A binder for the replication-relaxation protein from Terriglobales faced a chemically mixed site, with nonpolar side chains, charges of both signs and exposed backbone spread over helices and loops. The problem was to cover the nonpolar surface without leaving buried polar groups unpaired. All structures and outcomes here were computed, and no affinity was measured.

Target sequence: MRYRKGCIAISDEYDLPVLLHIRNTRAITLNQLYRLLATEKSGIARRSVHWRLTRLEQAGLVLRITSSQFFRQPIFRITPLGLSYLEMRGHTLISLPSTGRQILNETQVFHALELVEIRLALRESGLLQTWQTELELASRNLVFYGGAAKDYDAFITLQTEEGAWQLALEYERTVKGSARYSDIRAVLNGDKTADAVLYLTSSHDVSHVLAIEMRGVKKTIGVALSEDFRRDLLRTPVLNIGAGHAVTSFREFLHAAPRATKATDREFLSAL

Starting design, a 75-residue minibinder: MKKSASEKEIKRRKKAFFQIVIALYFLYKYYKKNGSLSKKQIQALFTLLRQFFYQYDFLSRRGFNPLDIIFRFFR

The predicted pose of the binder on its target:
Amino acid sequence: MRYRKGCIAISDEYDLPVLLHIRNTRAITLNQLYRLLATEKSGIARRSVHWRLTRLEQAGLVLRITSSQFFRQPIFRITPLGLSYLEMRGHTLISLPSTGRQILNETQVFHALELVEIRLALRESGLLQTWQTELELASRNLVFYGGAAKDYDAFITLQTEEGAWQLALEYERTVKGSARYSDIRAVLNGDKTADAVLYLTSSHDVSHVLAIEMRGVKKTIGVALSEDFRRDLLRTPVLNIGAGHAVTSFREFLHAAPRATKATDREFLSAL
Amino acid sequence: MKKSASEKEIKRRKKAFFQIVIALYFLYKYYKKNGSLSKKQIQALFTLLRQFFYQYDFLSRRGFNPLDIIFRFFR
């Protein structure tokens, strides 16, 4: 294991947050990473993030993927060496171990990048209190739920003037086969980790299929266009499947979501 | 012994070690109840075991007794 090749120093204060974001998002651009870091720590310069990524790449801890027709800018991903570096410092993610495969096709990259944009829209607007990524949820599921919980794309806490709200997020880019929806409904009905789910979709066609296929699920389920959500946030029109397909604002939809509880037990057990 | 790690790093690693122990305990309970572990749970077990020994070694080299951390949890 070598951390010194091509670098001056790896700093726990500055490099660990970068590596953790790259790991947890699975794929991220420089601009997205800079925006996430800027919401967490004031005074961070884009050039500083660029230099840090360059040093981490030279050290072999991150991998730069040059764009094809589908990626207009470089994509960054964590390497097995980067995962090992984090694990050595007590940042283990059992859903993505350093010894495991780290394969991500182009469709999965687009999915990951859109989730970062949704996260940024919420974070930059001041609504986002916490964002647990799919990889973090999958780790929790393996340990505490035997794999029976659903690995949502995210589980979030939002802060509004009315209070704090918890819900799961799902980003759906394409329509799935009906057998897949049957499986998804079964997992949703059996999952006890989320009571409210917001589906964000790439198109009206995907939204329409979800409105039909998610009928009868014993959870509060909303459907909205991802593009509308990123722009309009609390004002976004949300189709509430369980309320007769009523369309309300996202603000009103949140009243169906459970209020956030104290995070002491969840925070203690969630970081694996 | 090396003392290069900050107090913040040591505190974080103690917390991580404690969480590893709890995760191992829950996998053990799952195995006892269900009689088996899935392939993904077995992979998680090996990852957790590797990290258990790694953090154990780190803490031991800095004069902390990792078993005392465990005993405080189960006292």

The binder approached the target with its first two helices. Substitutions always refer to the binder, and each mutant was made from and compared with the working design, the best so far.

## Mutant 1

The predicted effect of R12H on binding was an improvement. In helix 1, arginine had packed against target R89 and H91, hydrogen bonding to the R89 backbone and to H91. Histidine kept the H91 contacts and moved its backbone hydrogen bond to target G90. A compact, largely neutral ring probably suited a loop that already carried an arginine. R12H was carried forward.

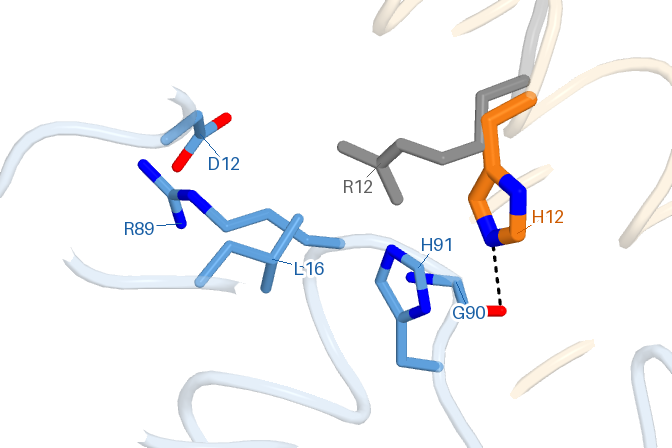
R12H beside target R89, G90 and H91, with the old side chain gray, the new one orange and target residues blue. Only one of the repeated predictions is pictured each time, with dashes for its possible hydrogen bonds; only those that persist from model to model count as bonds in the text.

## Mutant 2

The E9Q, F18L, Q19L and Q41R mutant was scored as strongly detrimental to predicted binding. E9 had lain near target D12, F18 had grazed target F268, Q19 had hydrogen bonded to the F268 backbone, and Q41 had brushed target L142. The mutant found no reliable placement, so its contacts could not reveal the cause. It was discarded.

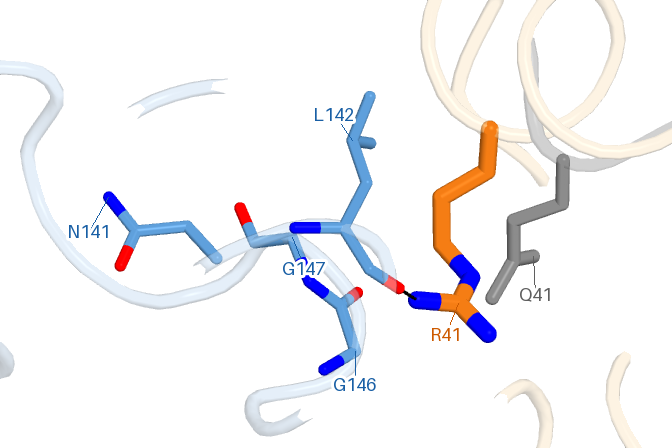
Q41R near target N141, L142 and G146.

## Mutant 3

The predicted binding call for Q19D with I22L was no change. Aspartate traded the hydrogen bond to the target F268 backbone for bonds to the S270 and A271 backbone, while leucine packed on target L269 instead of F268. These seemed to be even exchanges for helix 1, and neither was kept.

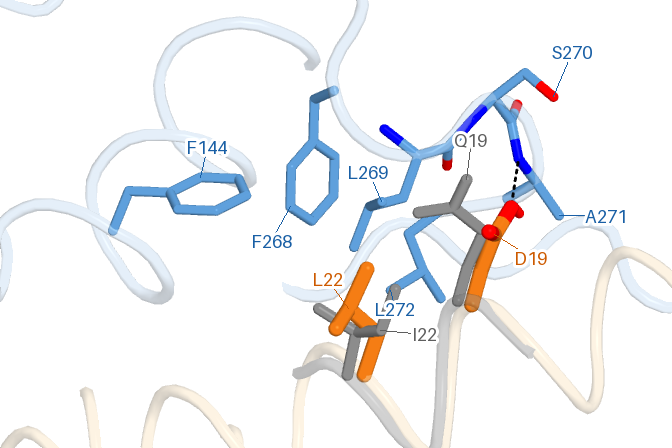
Q19D and I22L beside target residues F268 to L272.

## Mutant 4

Owing to Y30I and Q41R together, the modelled complex strengthened. In helix 1, tyrosine had rested on target G146, whereas isoleucine packed against target V143 and Y145. In helix 2, a glancing glutamine became an arginine that hydrogen bonded to the backbone of target N141 and L142. Binder L27 and K29 also gained packing, and F26 exchanged target F144 for F268. Better nonpolar fit and a longer hydrogen bond donor may both have helped. The pair entered the working design.

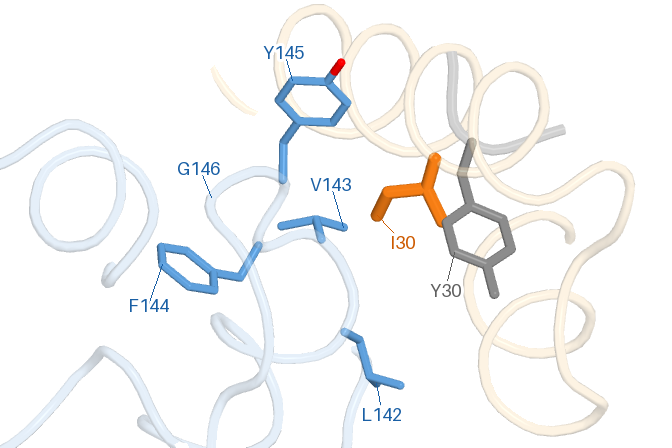
Y30I beside target V143, Y145 and G146.

## Mutant 5

With F26N in place, the binder was predicted to match the working design. Phenylalanine had packed on target V143, F268 and L269. Asparagine touched only V143 but hydrogen bonded to its backbone, perhaps offsetting the lost packing. It was not adopted here.

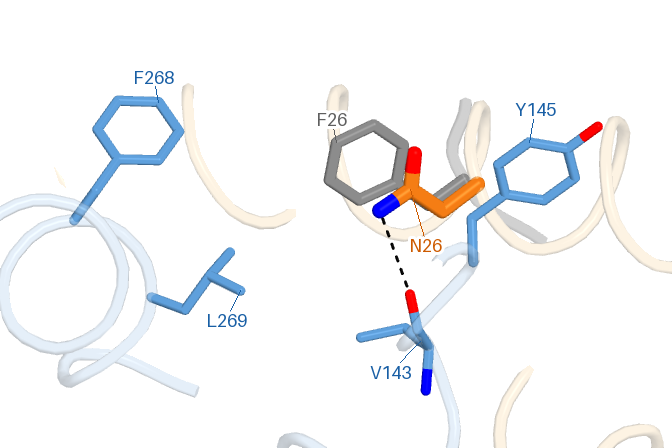
F26N among target V143, Y145, F268 and L269.

## Mutant 6

In the H12E, I22E, I30F and T47S mutant, the predicted hold on the target was much weaker, and the binder shifted. E12 lost the histidine's hydrogen bonds and brought negative charge near target D12. E22 left target F268, F30 lay on target G146 instead of V143 and Y145, and S47 only skimmed target I94 and P97. Repulsion and lost packing were both plausible causes, and the set was rejected.

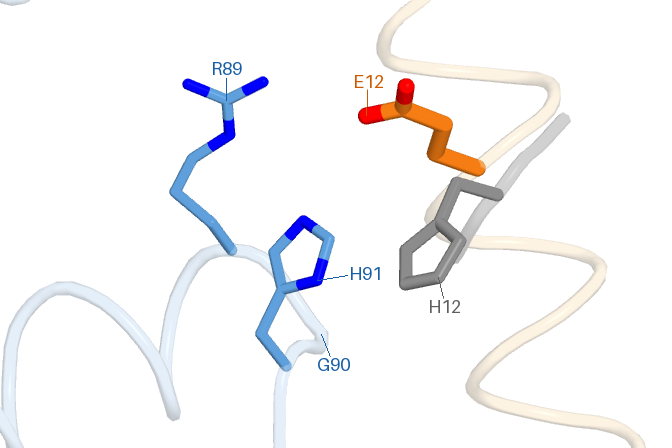
H12E beside target R89, G90 and H91.

## Mutant 7

The predicted effect of E9G, K29H, Q51L and Y54H was a large reduction in binding. E9 had formed a salt bridge with target R89, while K29 had packed on target Y145, Q51 on target E87 and T92, and Y54 on target M88. Glycine could not form that bridge and tends to loosen helices, but no dependable complex emerged to test this explanation. Nothing was kept.

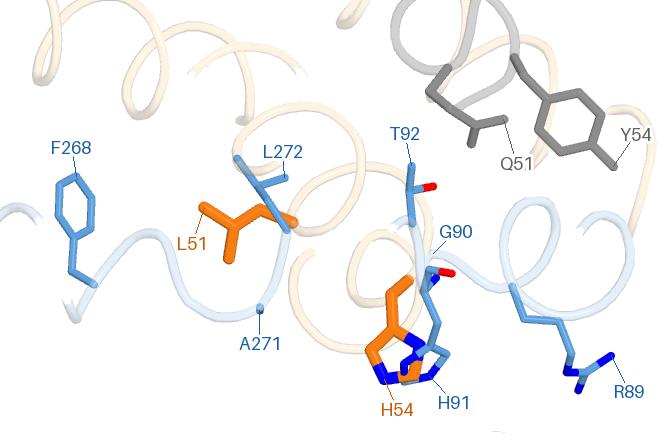
Q51L and Y54H laid onto the earlier design's pose, with target R89, G90, H91 and T92.

## Mutant 8

Scoring the F26I, K29L, R50Y and Q51Y mutant gave a strongly detrimental prediction. The changes replaced helix 1 side chains lying on target V143 and Y145, and put adjacent aromatic rings in helix 2, where R50 and Q51 had faced target T99, E87 and T92. Crowding was possible, but the binder's position was too uncertain to tell. The working design stood.

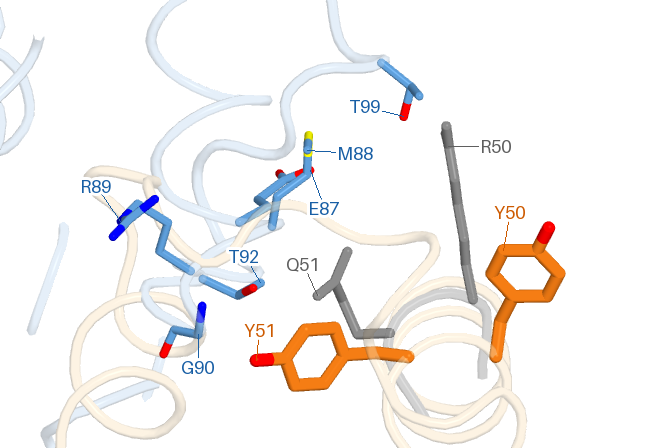
R50Y and Q51Y laid onto the earlier design's pose, near target E87, T92 and T99.

## Mutant 9

The computed binding call for A44W with Q51Y was a large loss, and the binder docked differently. A44 had sat against target I94, whereas tryptophan met target S95, A138 and L142. Y51 still packed on target E87 and T92, adding a hydrogen bond to E87 and contact with P97. The larger rings may have made these contacts only by displacing helix 2. Both were dropped.

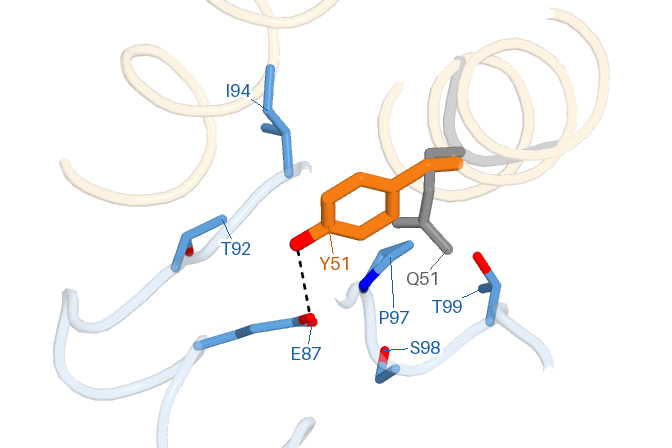
Q51Y near target E87, T92 and P97, with the old binder laid onto the new pose.

## Mutant 10

Owing to the combination of L24I, F26N, T47S and D68E, the complex was predicted to strengthen. N26 again hydrogen bonded to the target V143 backbone, and S47 touched target I94 and P97 more lightly than threonine had. Position 24 in helix 1 and position 68 in helix 3 made no lasting target contact before or after. Elsewhere, binder H12 gained a hydrogen bond to the target R89 backbone, and binder Y54 packed on target E87. F26N alone had been neutral, and the contacts did not single out a cause. All four were carried forward.

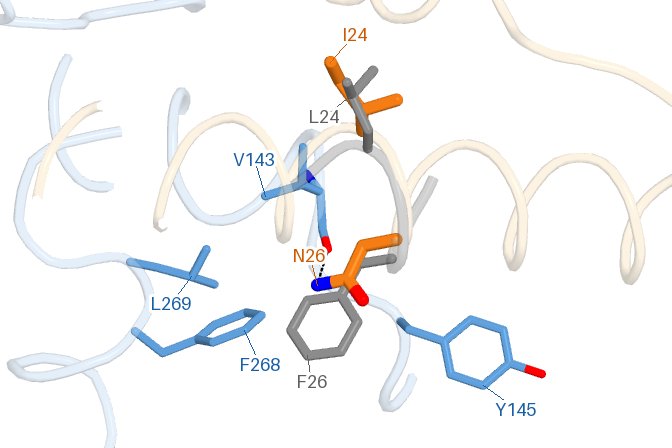
F26N and L24I, with target V143, Y145, F268 and L269.

## Mutant 11

With E7K in place, the binder appeared in the model to equal the working design. Neither residue at this helix 1 position engaged the target, which probably explained why reversing the charge mattered little. E7 was retained.

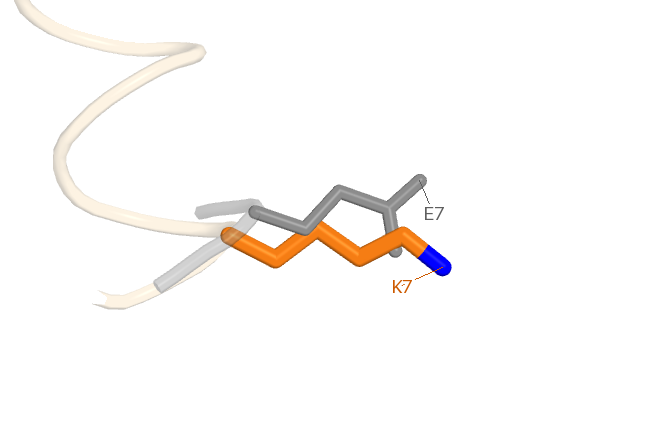
E7K, with no target residue close enough to be drawn.

## Mutant 12

In the Q19R mutant, the predicted hold on the target was unchanged. Glutamine by now only brushed target E267, F268, A271 and L272. Arginine packed on A271 without forming a salt bridge to E267, and was not kept.

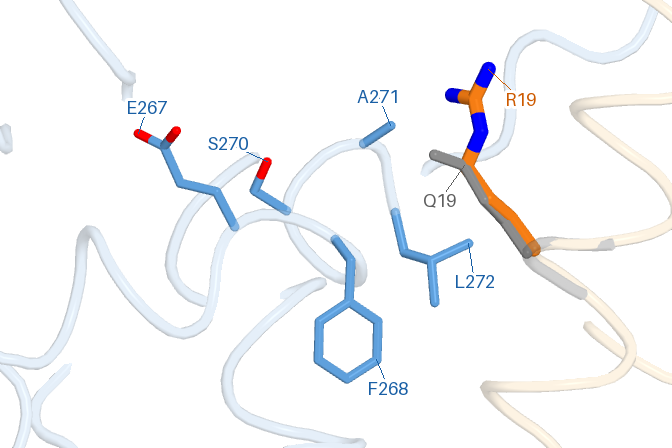
Q19R near target E267, F268, A271 and L272.

## Mutant 13

The computed effect of K29L with F71R was neutral. Leucine packed on target Y145 as lysine had, suggesting that the contact depended on hydrocarbon more than charge. Position 71, in helix 3, stayed clear of the target. Neither substitution was adopted.

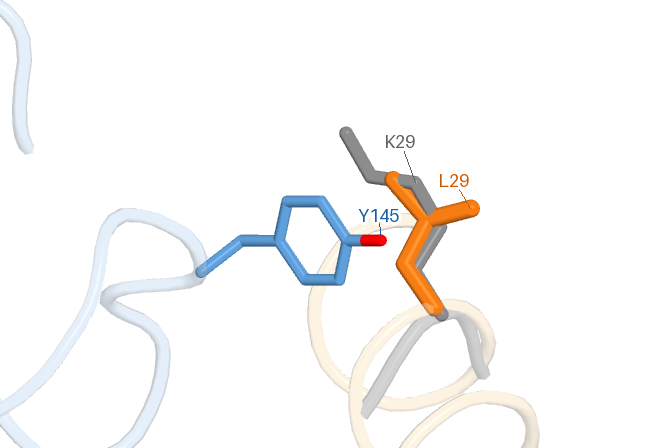
K29L against target Y145.

## Mutant 14

The R41S and A44W mutant was scored as highly detrimental to predicted binding. Serine lost the arginine's hydrogen bond to the target L142 backbone. Tryptophan hydrogen bonded to the target I94 backbone and packed more widely than alanine, but the binder shifted, and its A23 and N26 left target V143. As in mutant 9, bulk at position 44 accompanied displacement, although the lost arginine could also have contributed. Both were rejected.

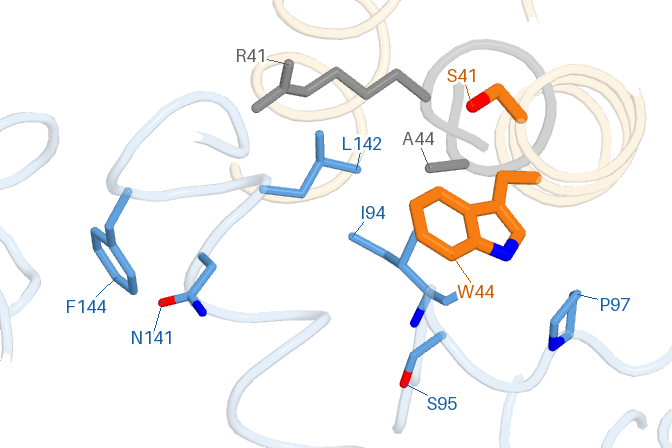
A44W and R41S near target I94, S95, P97 and L142.

## Mutant 15

The predicted binding call for A16T with Q19M was no change. Threonine kept alanine's packing on target G90 and added a hydrogen bond to its backbone, while methionine packed on target F268 and A271, which glutamine had only grazed. The added contacts perhaps just repaid the cost of shedding water and ordering the side chains. Neither was kept.

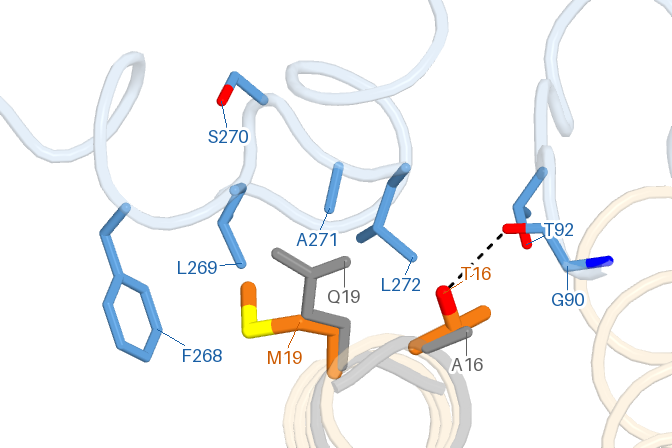
Q19M and A16T near target G90, F268 and A271.

## Mutant 16

After I22L, the modelled complex held together about as before. Leucine preserved isoleucine's contact with target F268 and also reached L269. Either branched side chain seemed adequate for this nonpolar patch, and I22 remained.

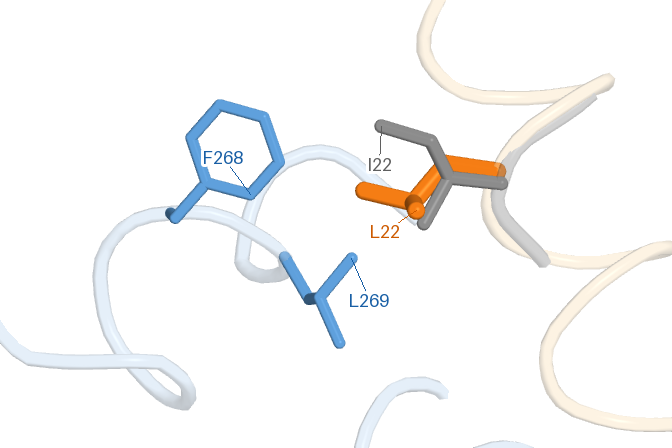
I22L against target F268 and L269.

## Mutant 17

With S47A, L48S, R50N and Y54W in place, the binder was predicted to underperform the working design by a wide margin, and it shifted on the target. N50 lost the arginine's salt bridge to target E87 and hydrogen bond to target S98. W54 lost the packing on target E87 and M88, A47 made no stable contact, and S48 scarcely met target I94, on which leucine had packed. Helix 2 had apparently given up too many supports at once, and the set was discarded.

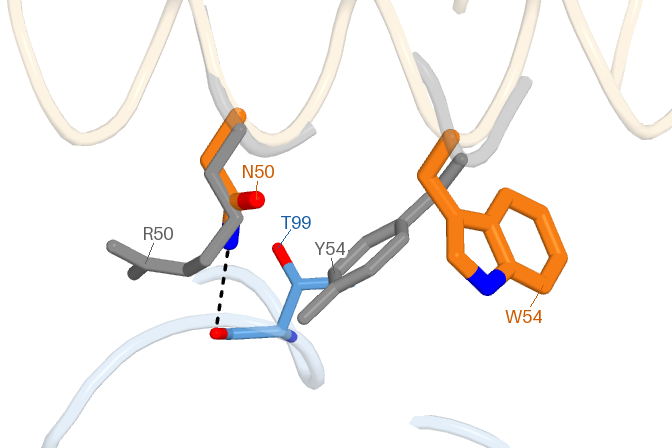
R50N and Y54W near target T99, with the old binder laid onto the new pose.

## What the target favored

The best design was mutant 10, which carried R12H, L24I, F26N, Y30I, Q41R, T47S and D68E. Its predicted binding was far better than that of the start, and its interface was modelled with confidence.

Final design: MKKSASEKEIKHRKKAFFQIVIAIYNLYKIYKKNGSLSKKRIQALFSLLRQFFYQYDFLSRRGFNPLEIIFRFFR

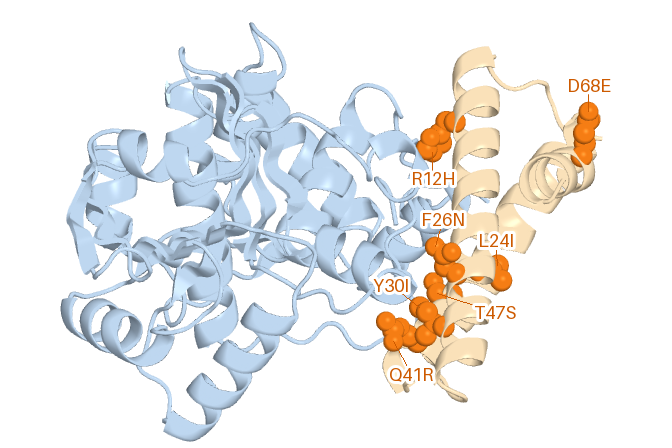
The final complex, with the target pale blue, the binder pale orange and side chains that differ from the start shown as orange spheres.

On binder helix 1, the predictions favored histidine at position 12 against the target's R89 to H91 stretch, the only gain traced to a single substitution. Binder E9 paired with target R89, and R13 hydrogen bonded to the nearby target backbone. Farther along, aliphatic side chains at 22, 23, 27 and 30 covered target F268, V143 and Y145, while position 26 accepted either aromatic packing or an amide hydrogen bond. Binder positions 7, 19 and 71 tolerated changes in charge.

On helix 2, the favored arrangement had a long donor at 41 for the target L142 backbone, and a small residue at 44 with leucine at 48 against target I94. Binder R50, Q51, Y54 and Q55 supplied a salt bridge, hydrogen bonds and packing around target E87, M88 and T92.

The predictions argued against tryptophan at binder position 44, acidic residues at 12 and 22, and replacing Q51 or several of its neighbors, although each warning came from mutants with multiple substitutions. Additional contacts offered no predicted benefit when the two helices were displaced from their original seat.